# Side-chain edits in a minibinder for GreAB

The target was the transcription elongation factor GreAB from Opitutae.

Target sequence: MDKALILQKIIESLEADLDQATAAARDSADSATHEESRSEGKYDTRGLETSYLASGQAQHALELRETLAATRAFAPPKFESASPVAIGALVQTLSTQGRELFFVSPASGGMDIQTTDGQTLTVISPKSPIGRELIGSKAGDRISAGGGKTVIRVS

Starting binder sequence: MRFPRAKDARFGRPGDYLREIRIAVRFVEEAARHASPPKARQMRALAEILTRRAERIAGAPRPSRRRMRAFEDAYVLLSSFIRPALY

This is the structural model for those sequences.
């Protein structure tokens, strides 16, 4: 699988997420202003909750911009068959749940993308539980994530 | 069990909102353990807010489309906290 294509698909997904988050931030800000002016009593927290949500949406859009910039700037290193997993690695695992495919992102994870052959690639961050276990692992190693997985390929 | 992607959540009917937030809540404590303390507080607070809003949507005879859409946007935000903490 071509890493340039993987990174392109991640970028496209992040761009779509940023468009959505930007629209949500605008809508939340409008609602927060409206609900703050309509507060119905001392114990009605809906205006405060809406303001909290609006600020969270705006922060999320900013974080997506940072993630997108980091992903666009990333040049994955070359991996050989004995290379340990590092940022930019494509990792195949085997467990009782079958084969899984992971890409260790330079920035954030938590997205799935479809490969050209219809497999699901899970983008993971190096700081997530599975990312922390995978970093430094080699083909043949076991990790405890998801009840146990064996690393079968690093590339 | 994997936490589903936000785009795979199914909304539209009044009961969908409570169903979806209850799924997400099952993952909040694990996600919070792997997140920074501020992010952990944010995801717990957001999950509580969305649970209350989902209850109101489920209990309303005609919940407004504006409220349902606002929920859906906030659910995407919650997913953006949970998924990176797990993956």
């Amino acid at each position: 699988m071509d890493k340039a294509l993987i990174l392109q698909k991640i970028i496209e997904s992040l761009e779509a997420d940023l468009d959505q988050a930007t629209a949500a931030a605008r809508d939340s800000a409008d609602s927060a202003t409206h609900e703050e002016s309509r507060s119905e009593g001392k114990y009605d927290t809906r205006g405060l909750e809406t303001s909290y949500l609006a600020s969270g949406q705006a922060q999320h859009a900013l974080e997506l911009r940072e993630t997108l910039a980091a992903t666009r700037a990333f040049a994955p290193p070359k991996f050989e068959s004995a290379s340990p997993v590092a940022i930019g690695a494509l990792v195949q695992t085997l467990s009782t749940q079958g084969r899984e495919l992971f890409f260790v992102s330079p920035a954030s994870g938590g997205m799935d993308i479809q490969t050209t052959d219809g497999q699901t690639l899970t983008v993971i961050s190096p700081k997530s539980p599975i990312g922390r276990e995978l970093i430094g692992s080699k083909a043949g190693d076991r990790i405890s994530a998801g009840g146990g997985k064996t690393v079968i390929r690093v590339s | 069990m994997r936490f589903p992607r936000a785009k795979d959540a199914r909304f539209g009917r009044p009961g969908d909102y409570l169903r979806e937030i209850r799924i997400a809540v099952r993952f909040v404590e694990e996600a919070a353990r792997h997140a920074s303390p501020p992010k952990a507080r944010q995801m717990r607070a957001l999950a509580e807010i969305l649970t209350r809003r989902a209850e109101r949507i489920a209990g309303a005879p005609r919940p407004s489309r504006r409220r349902m859409r606002a929920f859906e946007d906030a659910y995407v935000l919650l997913s953006s906290f949970i998924r990176p903490a797990l993956y």

Every structure and outcome described here was computed, and none was measured.

Design 1. Changing leucine 86 to tyrosine and tyrosine 87 to arginine gave a design predicted to bind more weakly than the start, which remained the reference. Binder Arg87 kept the backbone hydrogen bonds to target Ser125 and Ser128 and engaged target Asp112 and Thr122, but binder Arg2 lost those same partners. The arginines may have competed, although binder Tyr86 also gave up the leucine's faint contacts.

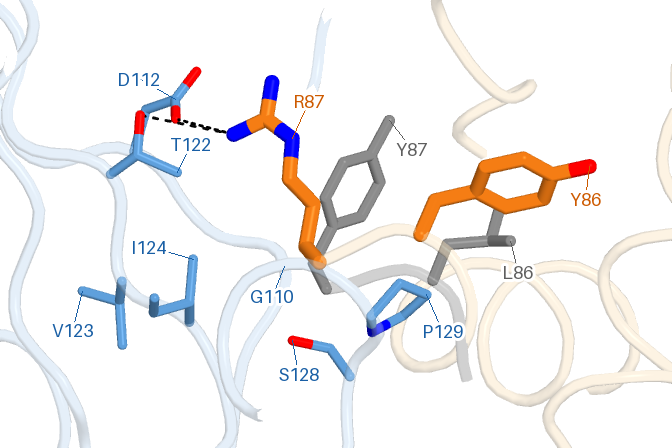
Leucine 86 to tyrosine and tyrosine 87 to arginine near target Asp112, Thr122 and Pro129, with old side chains gray, new ones orange and target residues blue. Only one of the repeated predictions is pictured each time, with dashes for its possible hydrogen bonds; the text counts only contacts that most of the models share.

Design 2. With aspartate 73 changed to valine and leucine 77 to glycine, the binder was predicted to bind far more weakly. Its Leu77, in helix 3, had rested against target Gly56, Gln57 and His60, a patch that glycine has no side chain to cover. Binder Val73 also lost the aspartate's hydrogen bond to target Gln20. Lost packing was a plausible cause, but neither edit was tested alone.

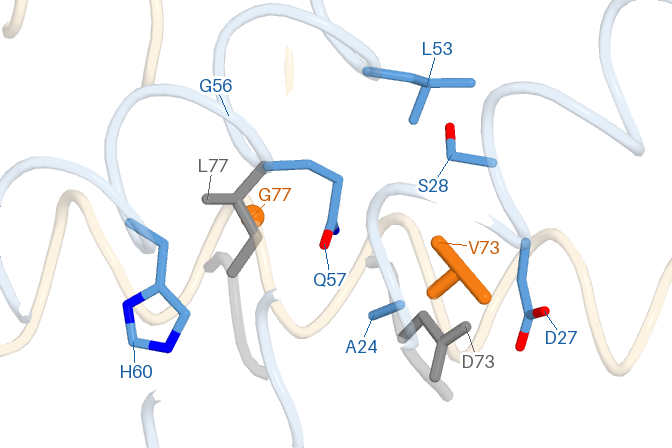
Aspartate 73 to valine and leucine 77 to glycine, with target Ala24, Gln57 and His60.

Design 3. Editing valine 76 to tyrosine and serine 80 to arginine weakened predicted binding. These helix 3 positions still lay against target Gln20 and His60, and both added polar bonds to target Asp17. Binder Tyr76 also hydrogen-bonded to target Gln20, while binder Asp73 stopped doing so. Since the contacts were mostly gains, they did not readily explain the decline.

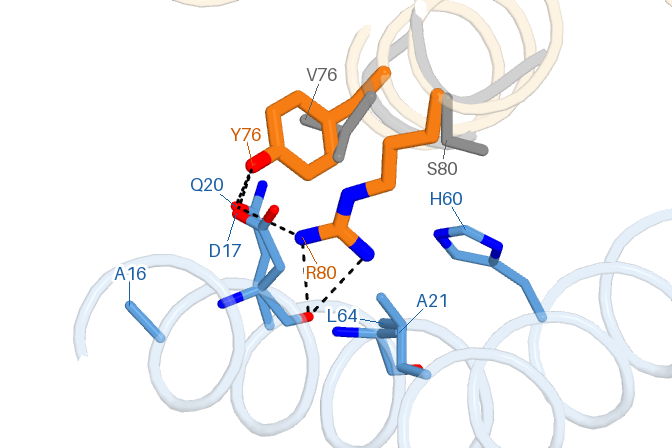
Valine 76 to tyrosine and serine 80 to arginine, with target Asp17, Gln20 and His60.

Design 4. Changing arginine 2 to lysine and tyrosine 87 to leucine left predicted binding about the same, and the reference stood. Despite keeping the charge, binder Lys2 lost the arginine's bonds to target Asp112 and Thr122. Binder Leu87 preserved the backbone hydrogen bonds and settled against target Gly110 and Thr122, perhaps offsetting that loss.

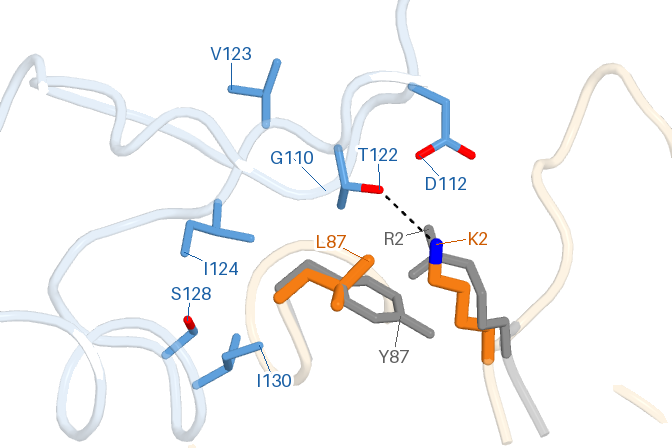
Arginine 2 to lysine and tyrosine 87 to leucine, with target Gly110, Asp112 and Thr122.

Design 5. The design carrying alanine 74 to threonine and tyrosine 87 to serine was predicted to bind more weakly. Binder Thr74 met target Leu53 as alanine had, but terminal Ser87 lost the backbone hydrogen bond to target Ser128, and binder Arg5 let go of target Asp112. A small final residue may have seated the tail less securely, though threonine could also have contributed.

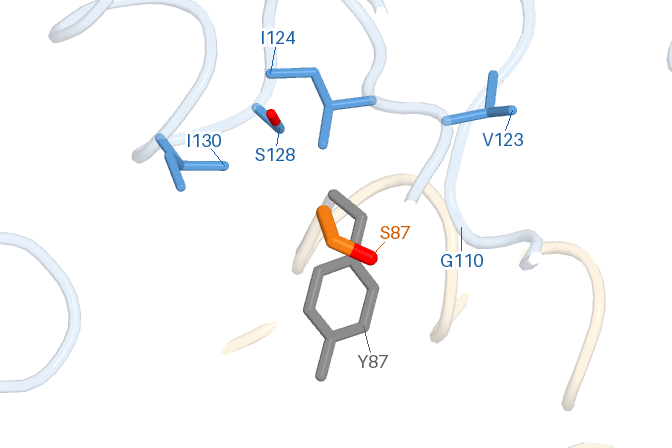
Tyrosine 87 to serine, with target Gly110, Ile124 and Ser128.

Design 6. After histidine 34 was changed to arginine and isoleucine 49 to leucine, the binder was predicted to bind far more weakly. Its Arg34, in helix 1, still touched target Pro129. In helix 2, binder Leu49 stayed on target Glu49 but traded target Tyr52 for Leu53. Leucine branches differently from isoleucine, yet this modest shift did not account for so large a drop.

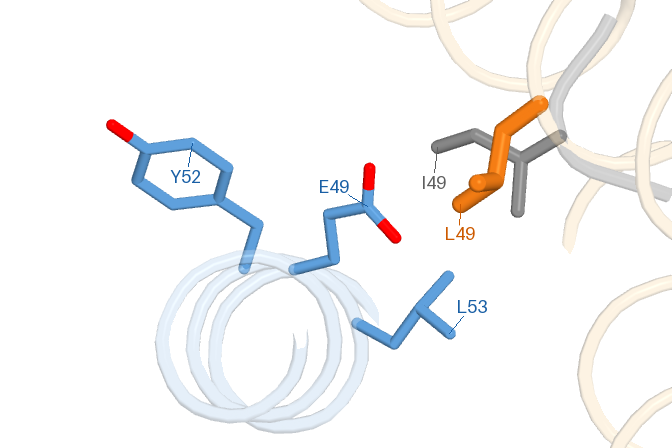
Isoleucine 49 to leucine, with target Glu49, Tyr52 and Leu53.

Design 7. Editing arginine 53 to isoleucine and arginine 83 to asparagine made little difference to predicted binding, and neither edit was kept. The binder gave up these arginines' salt bridges to target Glu49 and Asp112, respectively. Its Arg56 then paired with target Glu49, suggesting that neighboring arginines could cover for one another.

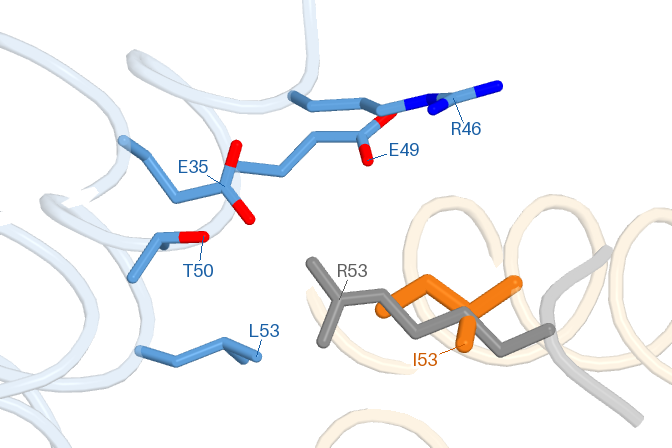
Arginine 53 to isoleucine, with target Glu49, Thr50 and Leu53.

Design 8. With lysine 39 changed to arginine and alanine 45 to arginine, the design was predicted to bind more tightly and became the reference. Both helix 2 positions kept their partners: binder Arg39 formed a salt bridge with target Glu63, and binder Arg45 lay against target Tyr52. Arginine can cover more of an aromatic ring than alanine and offers a carboxylate more hydrogen bonds than lysine, so either edit might have helped.

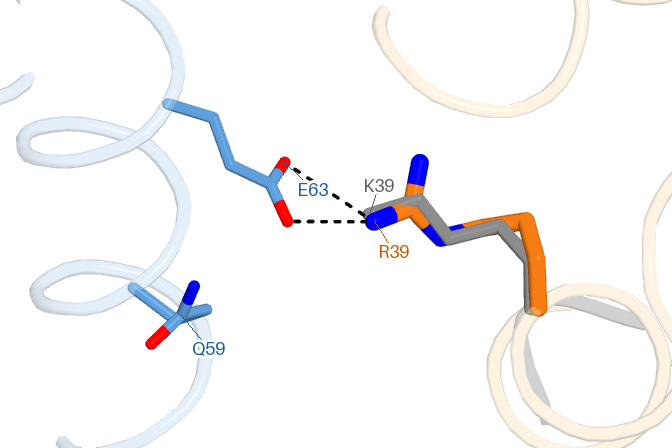
Lysine 39 to arginine, with target Gln59 and Glu63.

Design 9. Changing arginine 39 to alanine and valine 76 to leucine left predicted binding level with the new reference, which was retained. The salt bridge to target Glu63 vanished, while binder Leu76 stayed on target Gln20. Binder Gln42 and Leu46 gained contacts with target Tyr52, so the bridge was probably either dispensable or compensated.

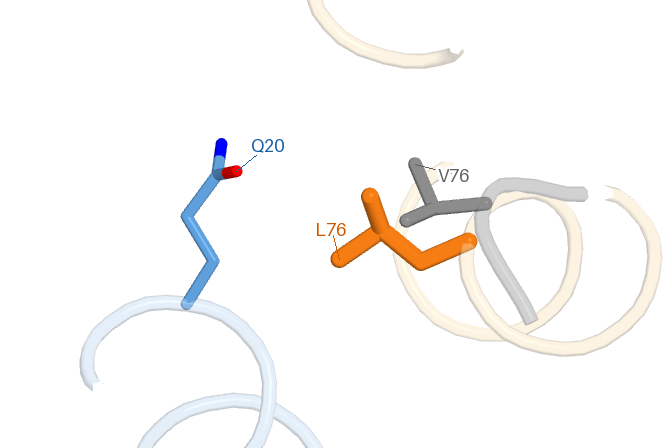
Valine 76 to leucine, with target Gln20.

Design 10. The binder carrying aspartate 73 to glycine and leucine 77 to aspartate was predicted to bind far more weakly. Its Gly73 only grazed target Ala24 and Gln57. Binder Asp77 hydrogen-bonded to target Gln57 but lost the leucine's packing against target Gly56 and His60. Burying a charge there was probably costly, and glycine may also have loosened the helix.

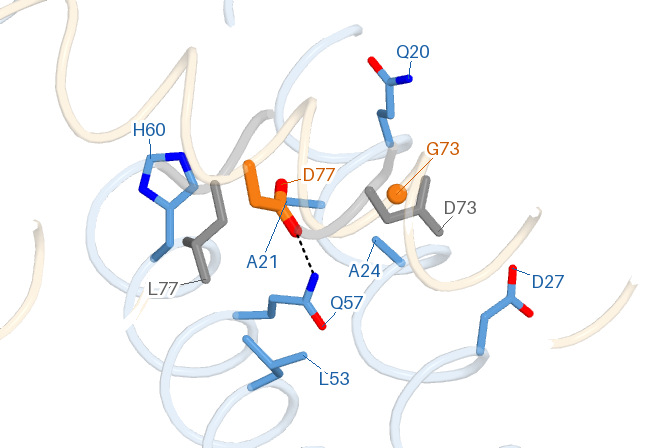
Aspartate 73 to glycine and leucine 77 to aspartate, with target Ala24, Gln57 and His60.

Design 11. Editing alanine 74 to glycine and proline 84 to alanine gave a design predicted to bind more tightly, and both edits were carried forward. Direct contact actually faded, with target Leu53 and Gly109 respectively, while binder Arg2 and Asp73 regained hydrogen bonds to target Thr122 and Gln20. Proline interrupts helical hydrogen bonding, so its removal may have let helix 3 settle better, but that effect was not isolated.

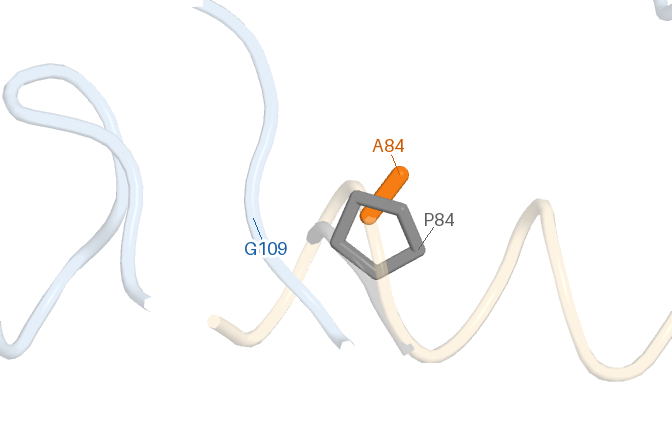
Proline 84 to alanine, with target Gly109.

Design 12. Changing methionine 43 to isoleucine and serine 64 to alanine had no clear effect on predicted binding, so the reference stayed. Neither binder position, one in helix 2 and the other in a loop, made lasting contact with the target before or after, which fitted the neutral result.

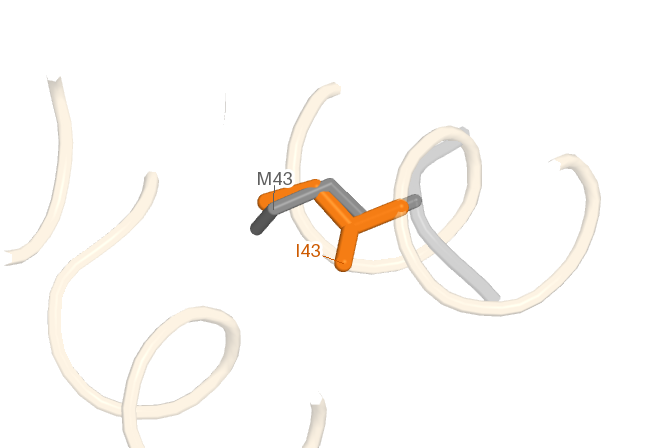
Methionine 43 to isoleucine, with no target residue near enough to show.

Design 13. With aspartate 73 changed to methionine and phenylalanine 81 to histidine, the design was predicted to bind about as tightly as the reference and was set aside. Binder Met73 removed a like-charge pairing with target Asp27 but lost the hydrogen bond to target Gln20. Binder His81 only brushed target His60, where phenylalanine had rested. Gains and losses may have cancelled.

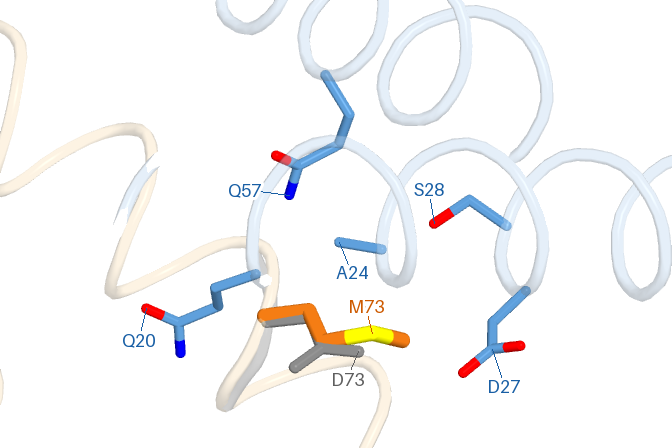
Aspartate 73 to methionine, with target Gln20, Ala24 and Asp27.

Design 14. Editing arginine 45 to methionine and arginine 53 to tryptophan left predicted binding essentially unchanged, and the reference held. Binder Met45 still lay on target Tyr52, hinting that this contact did not require a charge. Binder Trp53 replaced the salt bridge to target Glu49 with a hydrogen bond and spread over target Thr50 and Leu53, possibly an even trade.

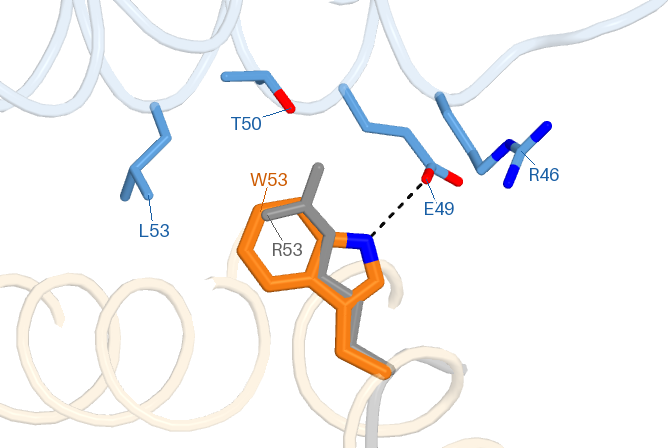
Arginine 53 to tryptophan, with target Glu49, Thr50 and Leu53.

Design 15. The edits arginine 53 to leucine and phenylalanine 81 to threonine gave similar predicted binding and were not kept. Binder Leu53 lost the arginine's bonds to target Glu49 and Thr50, and binder Thr81 no longer reached target His60. Binder Ile49 gained contact with target Leu53, and neither original side chain appeared essential.

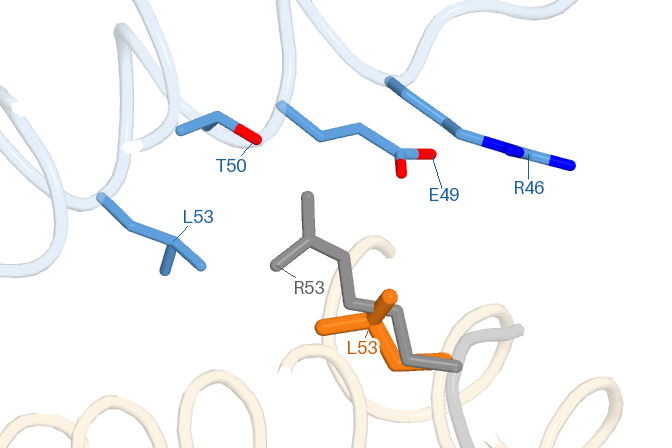
Arginine 53 to leucine, with target Glu49, Thr50 and Leu53.

Design 16. After arginine 5 was changed to serine and alanine 70 to isoleucine, the design was predicted to bind more tightly and became the reference. Binder Ile70, in helix 3, reached target Ser31, whereas alanine had made no lasting contact. Binder Ser5 largely released target Asp112, and binder Arg53 gained a salt bridge to target Glu35. Filling a gap may have helped, although the edits were not separated.

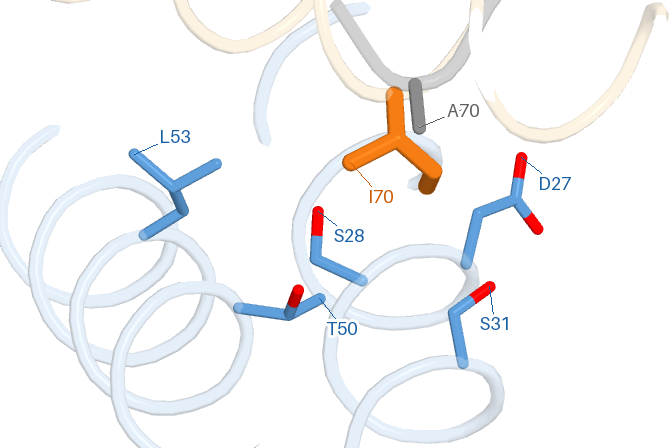
Alanine 70 to isoleucine, with target Asp27, Ser28 and Ser31.

Design 16 was the best overall and was predicted to bind far more tightly than the start, with a confidently modelled interface. It combined the edits of designs 8, 11 and 16, giving the binder Ser5, Arg39, Arg45, Ile70, Gly74 and Ala84.

Final binder sequence: MRFPSAKDARFGRPGDYLREIRIAVRFVEEAARHASPPRARQMRRLAEILTRRAERIAGAPRPSRRRMRIFEDGYVLLSSFIRAALY

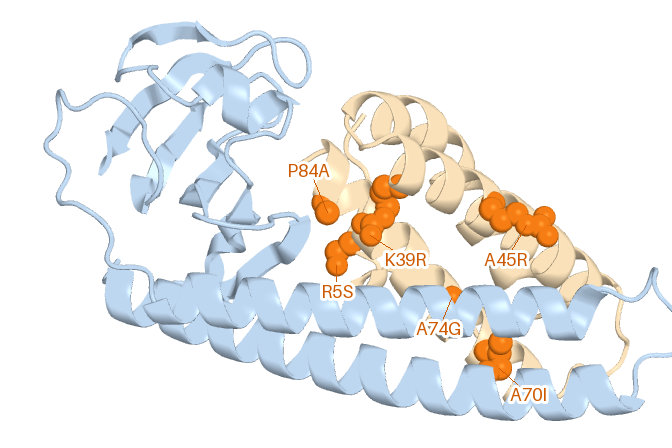
The final complex, with the target pale blue, the binder pale orange and side chains that differ from the start as orange spheres.

Overall, the predictions favored nonpolar packing against the target's helices. In binder helix 3, that meant leucine at 77 against target Gly56, Gln57 and His60, and possibly a bulky residue at 70 against target Ser31. In binder helix 2, it meant isoleucine at 49 and a long side chain at 45, both against target Tyr52. Binder His34 added packing against target Pro129.

Around these contacts, the favored design placed arginines opposite acidic residues: binder Arg52, Arg53 and Arg56 at target Glu49, binder Arg39 at target Glu63, and binder Arg2 and Arg83 at target Asp112. Several were replaceable, especially binder Arg53. The binder's tail held target Ser125 and Ser128 through its backbone, with either tyrosine or leucine tolerated at 87.

The predictions most strongly disfavored glycine or aspartate at binder position 77, each tested alongside an edit at 73, and the pairing of binder Arg34 with Leu49. Designs with serine or arginine at binder position 87, or with binder Tyr76 and Arg80 together, also fared worse. Extra polar contacts were not enough to improve the predictions, particularly when they took a partner from another binder residue.